The target is a DUF1840 domain-containing protein from Photobacterium.

Target sequence: MLITFHSKASANITMFGHVAKQLIHMMGYCENVPGIIDVDDVPKALENLQKSLVVTKAQEDAQQAAETEKDDDPWDDSEPDISMLTRARPLIEMLEAAIEEECTVMWESDS

Starting minibinder sequence: PSIRQRVKRIMKRLLEIMIENGMEDEGIERLRALQNDDVLSLADVFEGAFYLFNMAGGHIDPNSPDFRELEELHRGLVEAVIEVYQ

Predicted starting complex, target first:
């Protein structure tokens, strides 16, 4: 249900498993839990994630045109629904820190 | 206390910590939106709370007492999720 990303370069990131598995897939990895990205592979994982987020953003924009009822929610003044890019931001920051500090990134389920 | 009350208490304390550490504008708006929403499911409340924890943790000194308190609040949030979905 919950997955936590861990890196020595950054604070832990916890999210629901379906969100985390989608991000893991976008990084180019099997959605197996637990998993690890070796230090040398972290730059490619970040590149893959960012490329996949561009495609996902385009898909979300197309779907957003069909979901007009969400625009009348006063607490959500930004674009509709929390985008996958917004949900990915803490993980992007972790990957960037892991590149700078030459650390692995790993994930595991909470139990 | 109810699960919603426990989560509200966790988010209130999280807001106080974020303000003390200079995350005032962004953290306040997101927490206020979550606390005042009358149509959000409990799952959406949890997801919003995790997002805020994930952003806050990256901006607080991991060796500080405030970070240790964040870890306790995070554990309380995780326990609440397990009670609902287990």
């Amino acid at each position: 249900m919950l997955i936590t990303f861990h890196s020595k370069a950054s604070a832990n990131i916890t999210m629901f498993g379906h969100v985390a598995k989608q991000l893991i897939h976008m990084m180019g990895y099997c959605e197996n839990v637990p998993g690890i990205i070796d230090v040398d592979d972290v730059p490619k994982a970040l590149e893959n994630l960012q490329k996949s987020l561009v495609v996902t953003k385009a898909q979300e924009d197309a779907q957003q045109a069909a979901e007009t009822e969400k625009d009348d929610d006063p607490w959500d003044d930004s674009e509709p629904d929390i985008s996958m890019l917004t949900r990915a931001r803490p993980l992007i920051e972790m990957l960037e820190a892991a590149i700078e500090e030459e650390c692995t990134v790993m994930w595991e389920s909470d139990s | 206390p109810s699960i919603r009350q426990r989560v509200k208490r966790i988010m209130k304390r999280l807001l106080e910590i974020m303000i003390e550490n200079g995350m005032e504008d962004e953290g306040i708006e997101r927490l206020r939106a979550l606390q005042n929403d009358d149509v959000l499911s409990l799952a959406d409340v949890f997801e919003g709370a995790f997002y805020l924890f994930n952003m806050a943790g990256g901006h607080i000194d991991p060796n500080s007492p405030d970070f240790r308190e964040l870890e306790e609040l995070h554990r309380g949030l995780v326990e609440a999720v397990i009670e609902v979905y287990q």

All structures and shifts in binding described here are computed predictions, untested by experiment.

## Design 1: position 50

Changing binder phenylalanine 50 to arginine sends computed binding far below that of the starting sequence, our initial template. Phe50, on helix 3, rests against the target's strand residues Leu2 and Thr14, whereas the arginine variant cannot be placed reliably. A flexible, charged side chain is probably a poor match for this largely nonpolar patch.

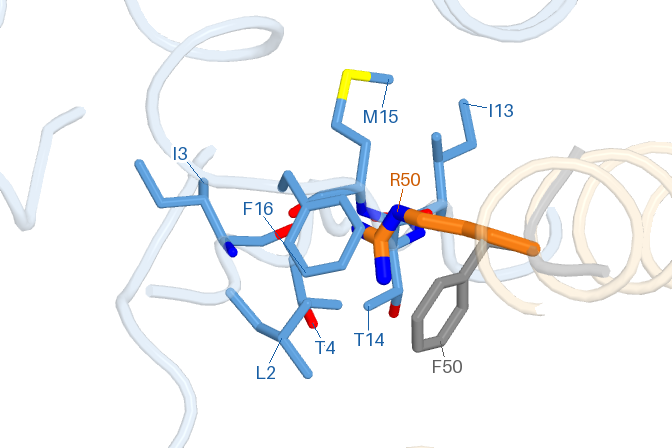
Binder phenylalanine 50 (gray) to arginine (orange), overlaid on the template's pose, with target residues including Leu2, Thr14 and Phe16 in blue. Throughout, dashed lines are the polar contacts of just the one model drawn; the discussion ignores those that don't recur across predictions.

## Design 2: position 59

The substitution of histidine 59 to tyrosine underperforms badly in silico. His59 only grazes target Glu93, and with tyrosine the binding arrangement becomes uncertain. The larger ring may not fit, but so faint a contact does not explain the size of the loss.

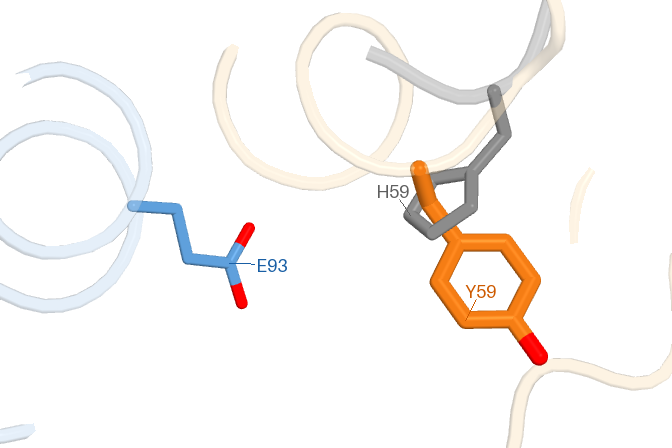
Histidine 59 to tyrosine, beside target Glu93.

## Design 3: position 81

With valine 81 changed to isoleucine, computed binding goes down. Val81, on helix 4, touches target Leu2, while the variant yields no dependable model of the complex. There may be little room for an extra methyl group.

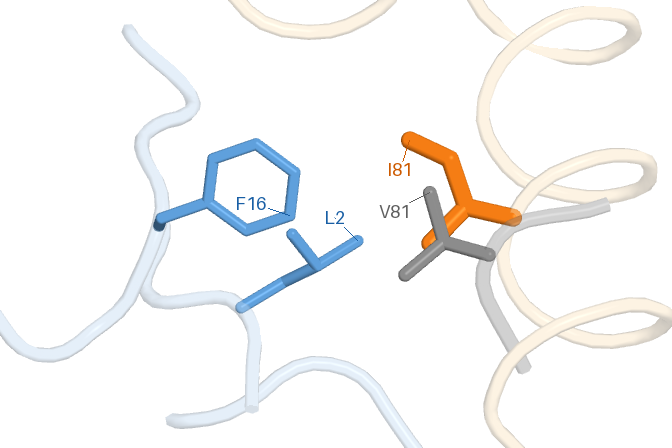
Valine 81 to isoleucine, with target Leu2 and Phe16.

## Design 4: position 39

Changing valine 39 to isoleucine leaves computed binding about level, so the template stands. Neither side chain at this loop position keeps contact with the target, which likely explains the tolerance.

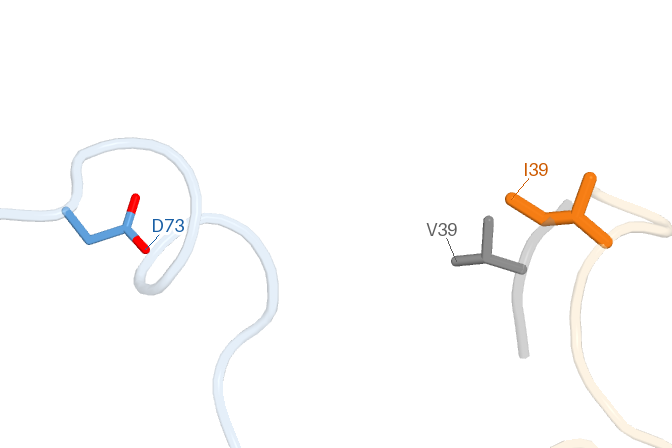
Valine 39 to isoleucine, shown with target Asp73.

## Design 5: position 58

The design taking glycine 58 to leucine outperforms the template in silico by a wide margin and replaces it. Gly58 merely brushes target Ala11, but leucine reaches target Pro90, plausibly burying nonpolar surface that glycine cannot cover.

Elsewhere, binder Arg30 gains a salt bridge to target Glu79, and binder His59 a hydrogen bond to target Glu93. Binder Asp44 also comes near target Asp81, a potentially repulsive pairing.

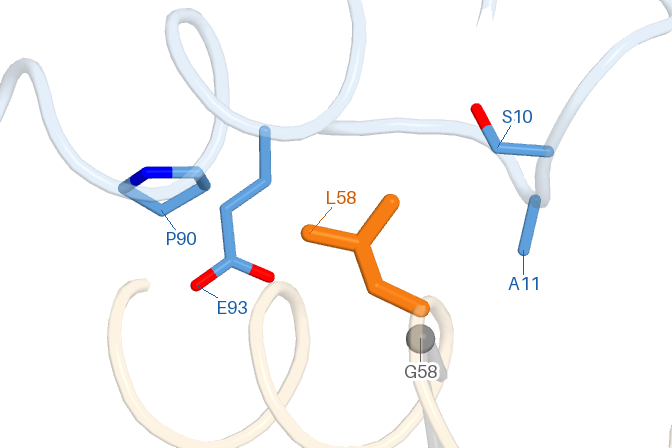
Glycine 58 to leucine, among target Ser10, Ala11, Pro90 and Glu93.

## Design 6: position 82

Isoleucine 82 to lysine makes little difference to computed binding, and the template is unchanged. Isoleucine has no lasting target contact, and lysine only skims target Ser111. The salt bridge from binder Arg30 to target Glu79 disappears without evident cost.

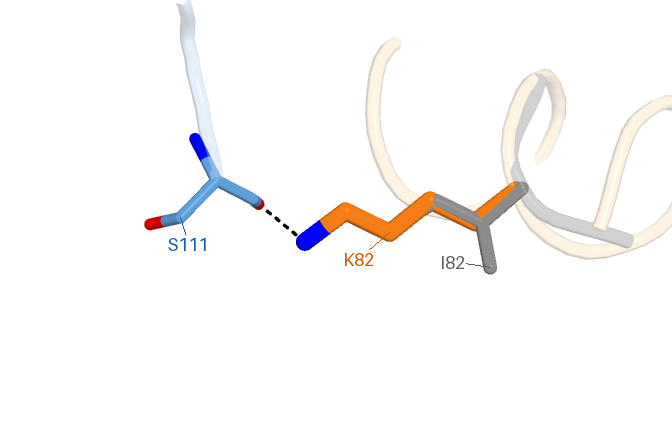
Isoleucine 82 to lysine, near target Ser111.

## Design 7: position 57

On changing glycine 57 to methionine, computed binding goes up, and this design becomes the template. Glycine lightly touches target Ala11, and methionine extends that light contact to Asn12. Binder Leu58 now also meets target Ile13, and binder Asp44 is no longer close to target Asp81, although binder His74 loses its hydrogen bond to target Thr14. The benefit may come from these wider adjustments as much as from methionine's own contacts.

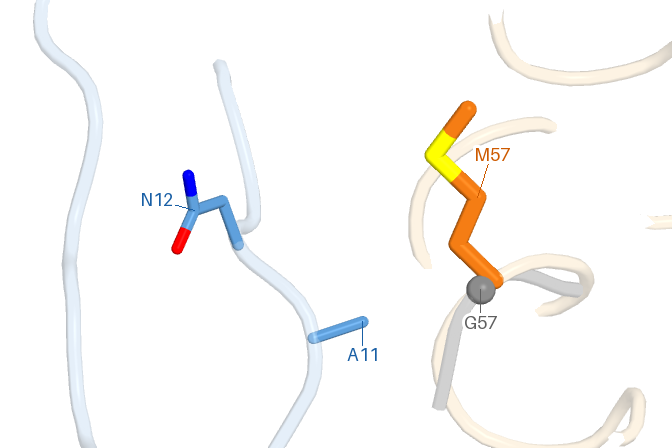
Glycine 57 to methionine, with target Ala11 and Asn12.

## Design 8: positions 46 and 67

Together, phenylalanine 46 to tyrosine and phenylalanine 67 to serine lower computed binding sharply. Tyr46 lies against target Phe16 just as phenylalanine does, but Ser67 gives up the contact that Phe67 makes with target Ala11. Either the lost ring or the hydroxyl added at 46 could be costly, and this design cannot separate them.

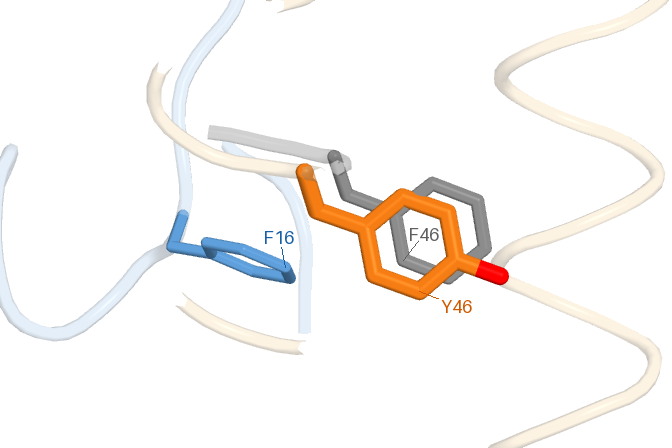
Phenylalanine 46 to tyrosine, beside target Phe16.

## Design 9: position 50

Phenylalanine 50 to tyrosine underperforms the template heavily in silico. Both rings contact target Leu2 and Thr14, so the contacts alone offer no explanation. Taken with the arginine result, this suggests that the site disfavors polar groups, which are costly to remove from water unless they find a partner.

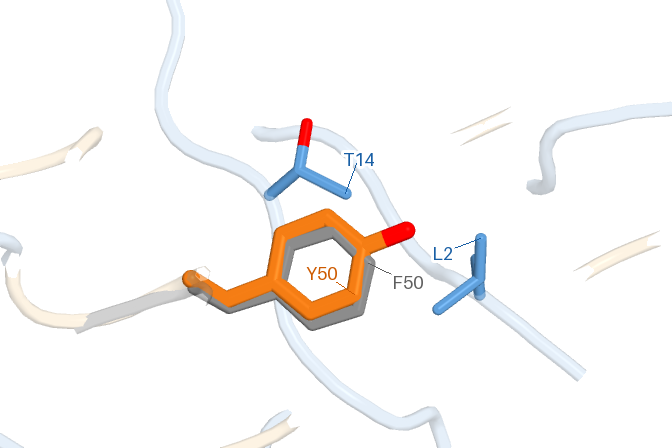
Phenylalanine 50 to tyrosine, with target Leu2 and Thr14.

## Design 10: positions 44 and 82

Combining aspartate 44 to tyrosine with isoleucine 82 to lysine raises computed binding, and both enter the template. Neither old residue holds a target contact. Tyr44 settles against Glu79, Pro80 and Ile82 in a target loop and hydrogen bonds to the Pro80 backbone. Binder Lys82 hydrogen bonds to the backbone of target Asp110, and binder Ser41 gains hydrogen bonds to target Glu79.

Lysine alone is neutral in design 6, which points toward Tyr44 as the main contributor. The inference is tentative, since both the template and lysine's contact differ here.

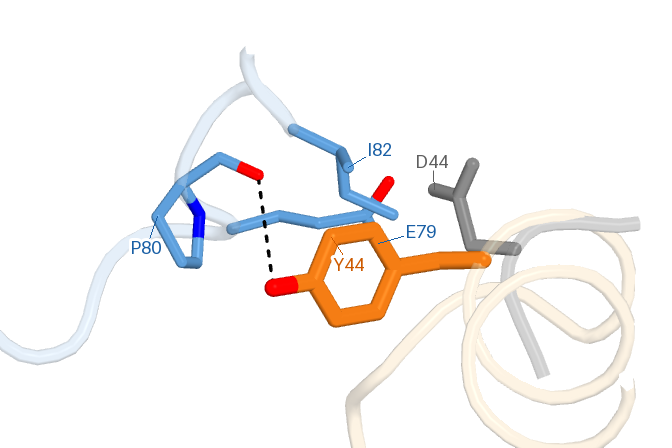
Aspartate 44 to tyrosine, with target Glu79, Pro80 and Ile82.

## Design 11: position 44

Taking tyrosine 44 to phenylalanine roughly matches the template in silico, so Tyr44 stays. Phenylalanine covers the same target loop residues but cannot hydrogen bond to the Pro80 backbone. The ring's packing therefore seems to matter more than the hydroxyl.

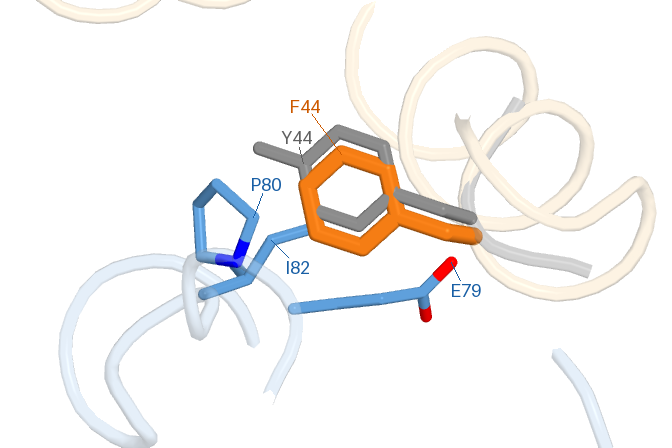
Tyrosine 44 to phenylalanine, alongside target Glu79, Pro80 and Ile82.

## Design 12: position 86

When glutamine 86 is changed to tyrosine, computed binding falls. The binder's terminal glutamine has no stable partner on the target, while tyrosine brushes target Met1 and Leu2. Binder Phe50 also gains contact with target Phe16. These additions do not explain the decline, and they show that more contact need not mean a better prediction.

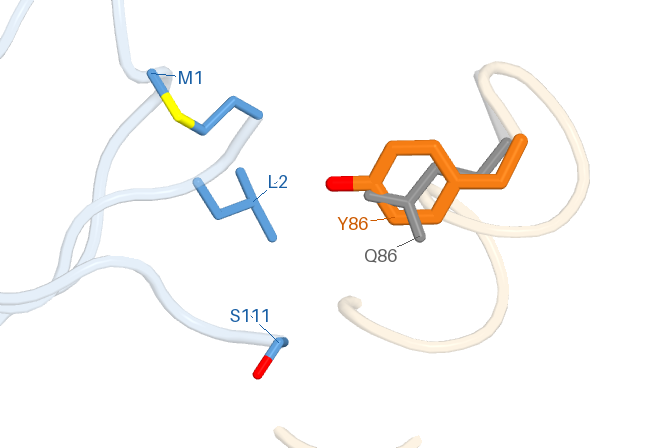
Glutamine 86 to tyrosine, near target Met1, Leu2 and Ser111.

## Design 13: position 55

Methionine 55 to lysine drives computed binding steeply down. Methionine lies across Arg89 and Pro90 on a target helix, whereas lysine keeps no hold on the target, perhaps because Arg89 repels its positive charge. Binder Leu58 picks up contact with target Glu93, but binder His59 loses its hydrogen bond to that residue.

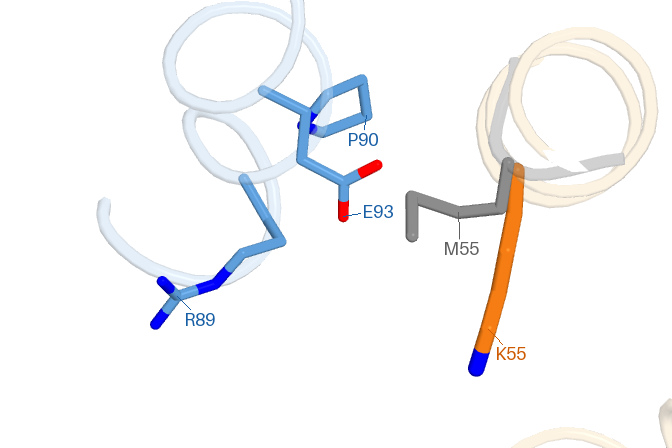
Methionine 55 to lysine, with target Arg89, Pro90 and Glu93.

## Design 14: positions 30 and 54

A design pairing arginine 30 to valine with asparagine 54 to aspartate underperforms in silico. Valine loses arginine's glancing contact with target Pro80. Asp54 keeps asparagine's contacts with target Ile13 and Pro90 and its hydrogen bond to the Thr14 backbone, and also presses against Thr14. Binder Tyr44 slips off target Glu79. Partly burying a charge at 54 could hurt, as could removing Arg30, but neither effect is isolated.

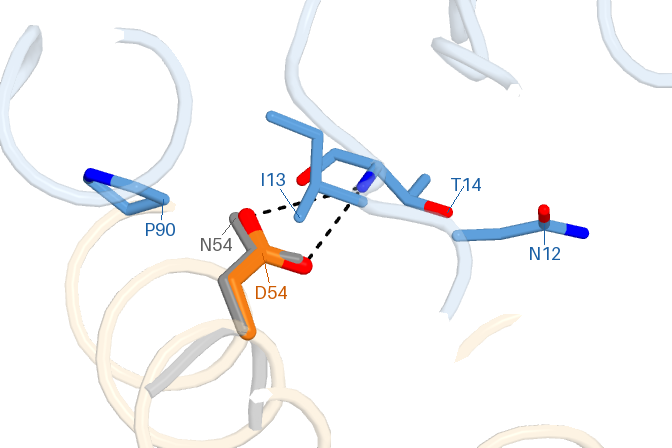
Asparagine 54 to aspartate, among target Asn12, Ile13, Thr14 and Pro90.

## Design 15: position 25

After the substitution of aspartate 25 to leucine, computed binding is essentially unchanged, and the template keeps aspartate. Neither residue at this helix 2 position engages the target steadily, which probably explains why such different chemistry matters so little.

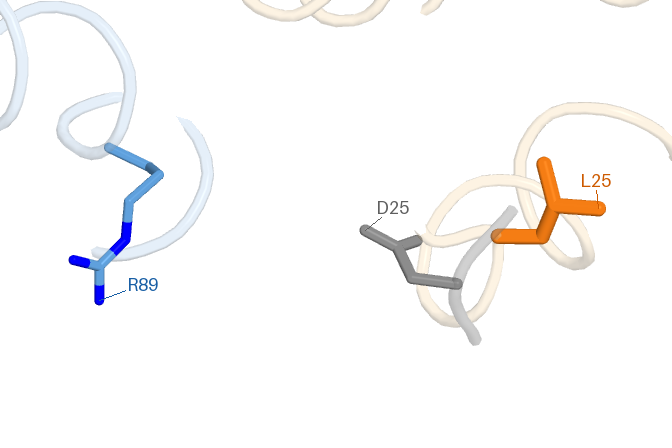
Aspartate 25 to leucine, shown with target Arg89.

## Design 16: position 27

Glycine 27 to leucine outperforms the template in silico and is carried forward. Glycine makes no persistent contact, and leucine only just reaches target Arg89, but binder Glu24 now forms a salt bridge with that arginine. The gain may be indirect: leucine favors helices more than glycine does and could steady helix 2, helping to position Glu24.

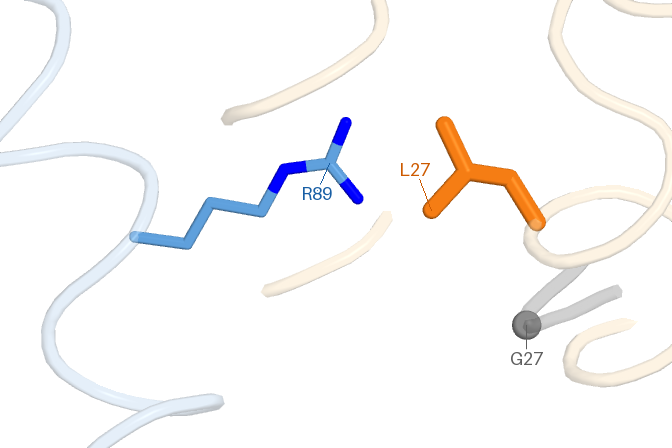
Glycine 27 to leucine, near target Arg89.

## Design 17: position 30

Changing arginine 30 to glycine causes a large drop in computed binding. In this template Arg30 only grazes target Thr86, and glycine loses even that. Binder Glu24 loses its salt bridge to target Arg89, while target Glu79 loses its contact with binder Leu40 and its hydrogen bond to the backbone of binder Ser41.

New contacts from binder Ala33 to target Ile82 and binder Phe50 to target Phe16 do not compensate. Glycine may loosen helix 2. Arginine itself may also matter, since the design containing Val30 underperforms too.

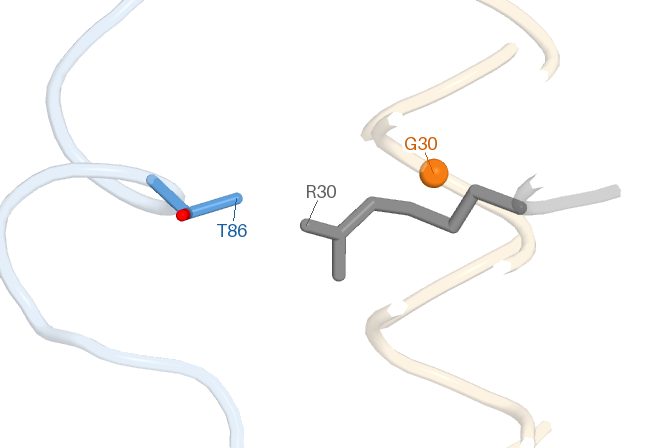
Arginine 30 to glycine, with target Thr86.

## What the predictions favor

Design 16 is the best overall and far outperforms the starting sequence in silico, with a confidently modelled interface. It carries Leu27, Tyr44, Met57, Leu58 and Lys82.

Its sequence: PSIRQRVKRIMKRLLEIMIENGMEDELIERLRALQNDDVLSLAYVFEGAFYLFNMAMLHIDPNSPDFRELEELHRGLVEAVKEVYQ

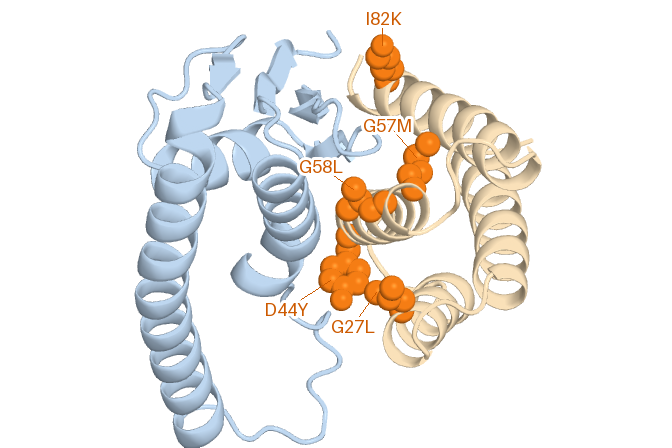
The whole complex, with the target pale blue, the binder pale orange and side chains that differ from the start as orange spheres.

The predictions favor a largely nonpolar face on binder helix 3. It needs phenylalanine at 50 against target Leu2 and Thr14, methionine at 55 against target Arg89 and Pro90, and leucine at 58 against target Ile13 and Pro90. Either tyrosine or phenylalanine at 44 suits the target loop around Pro80. On helix 4, valine is preferred to isoleucine at 81.

Around this core, the models pair binder Glu24, Ser41 and His59 with target Arg89, Glu79 and Glu93, respectively, and prefer Leu27 and Met57 to glycine. Binder Arg30 is worth keeping, as are Phe46, Asn54 and Phe67, though the evidence for those three comes only from paired substitutions.

For predicted binding, avoid a charge or hydroxyl at binder position 50, lysine at 55, tyrosine at 59 or 86, and glycine at 30.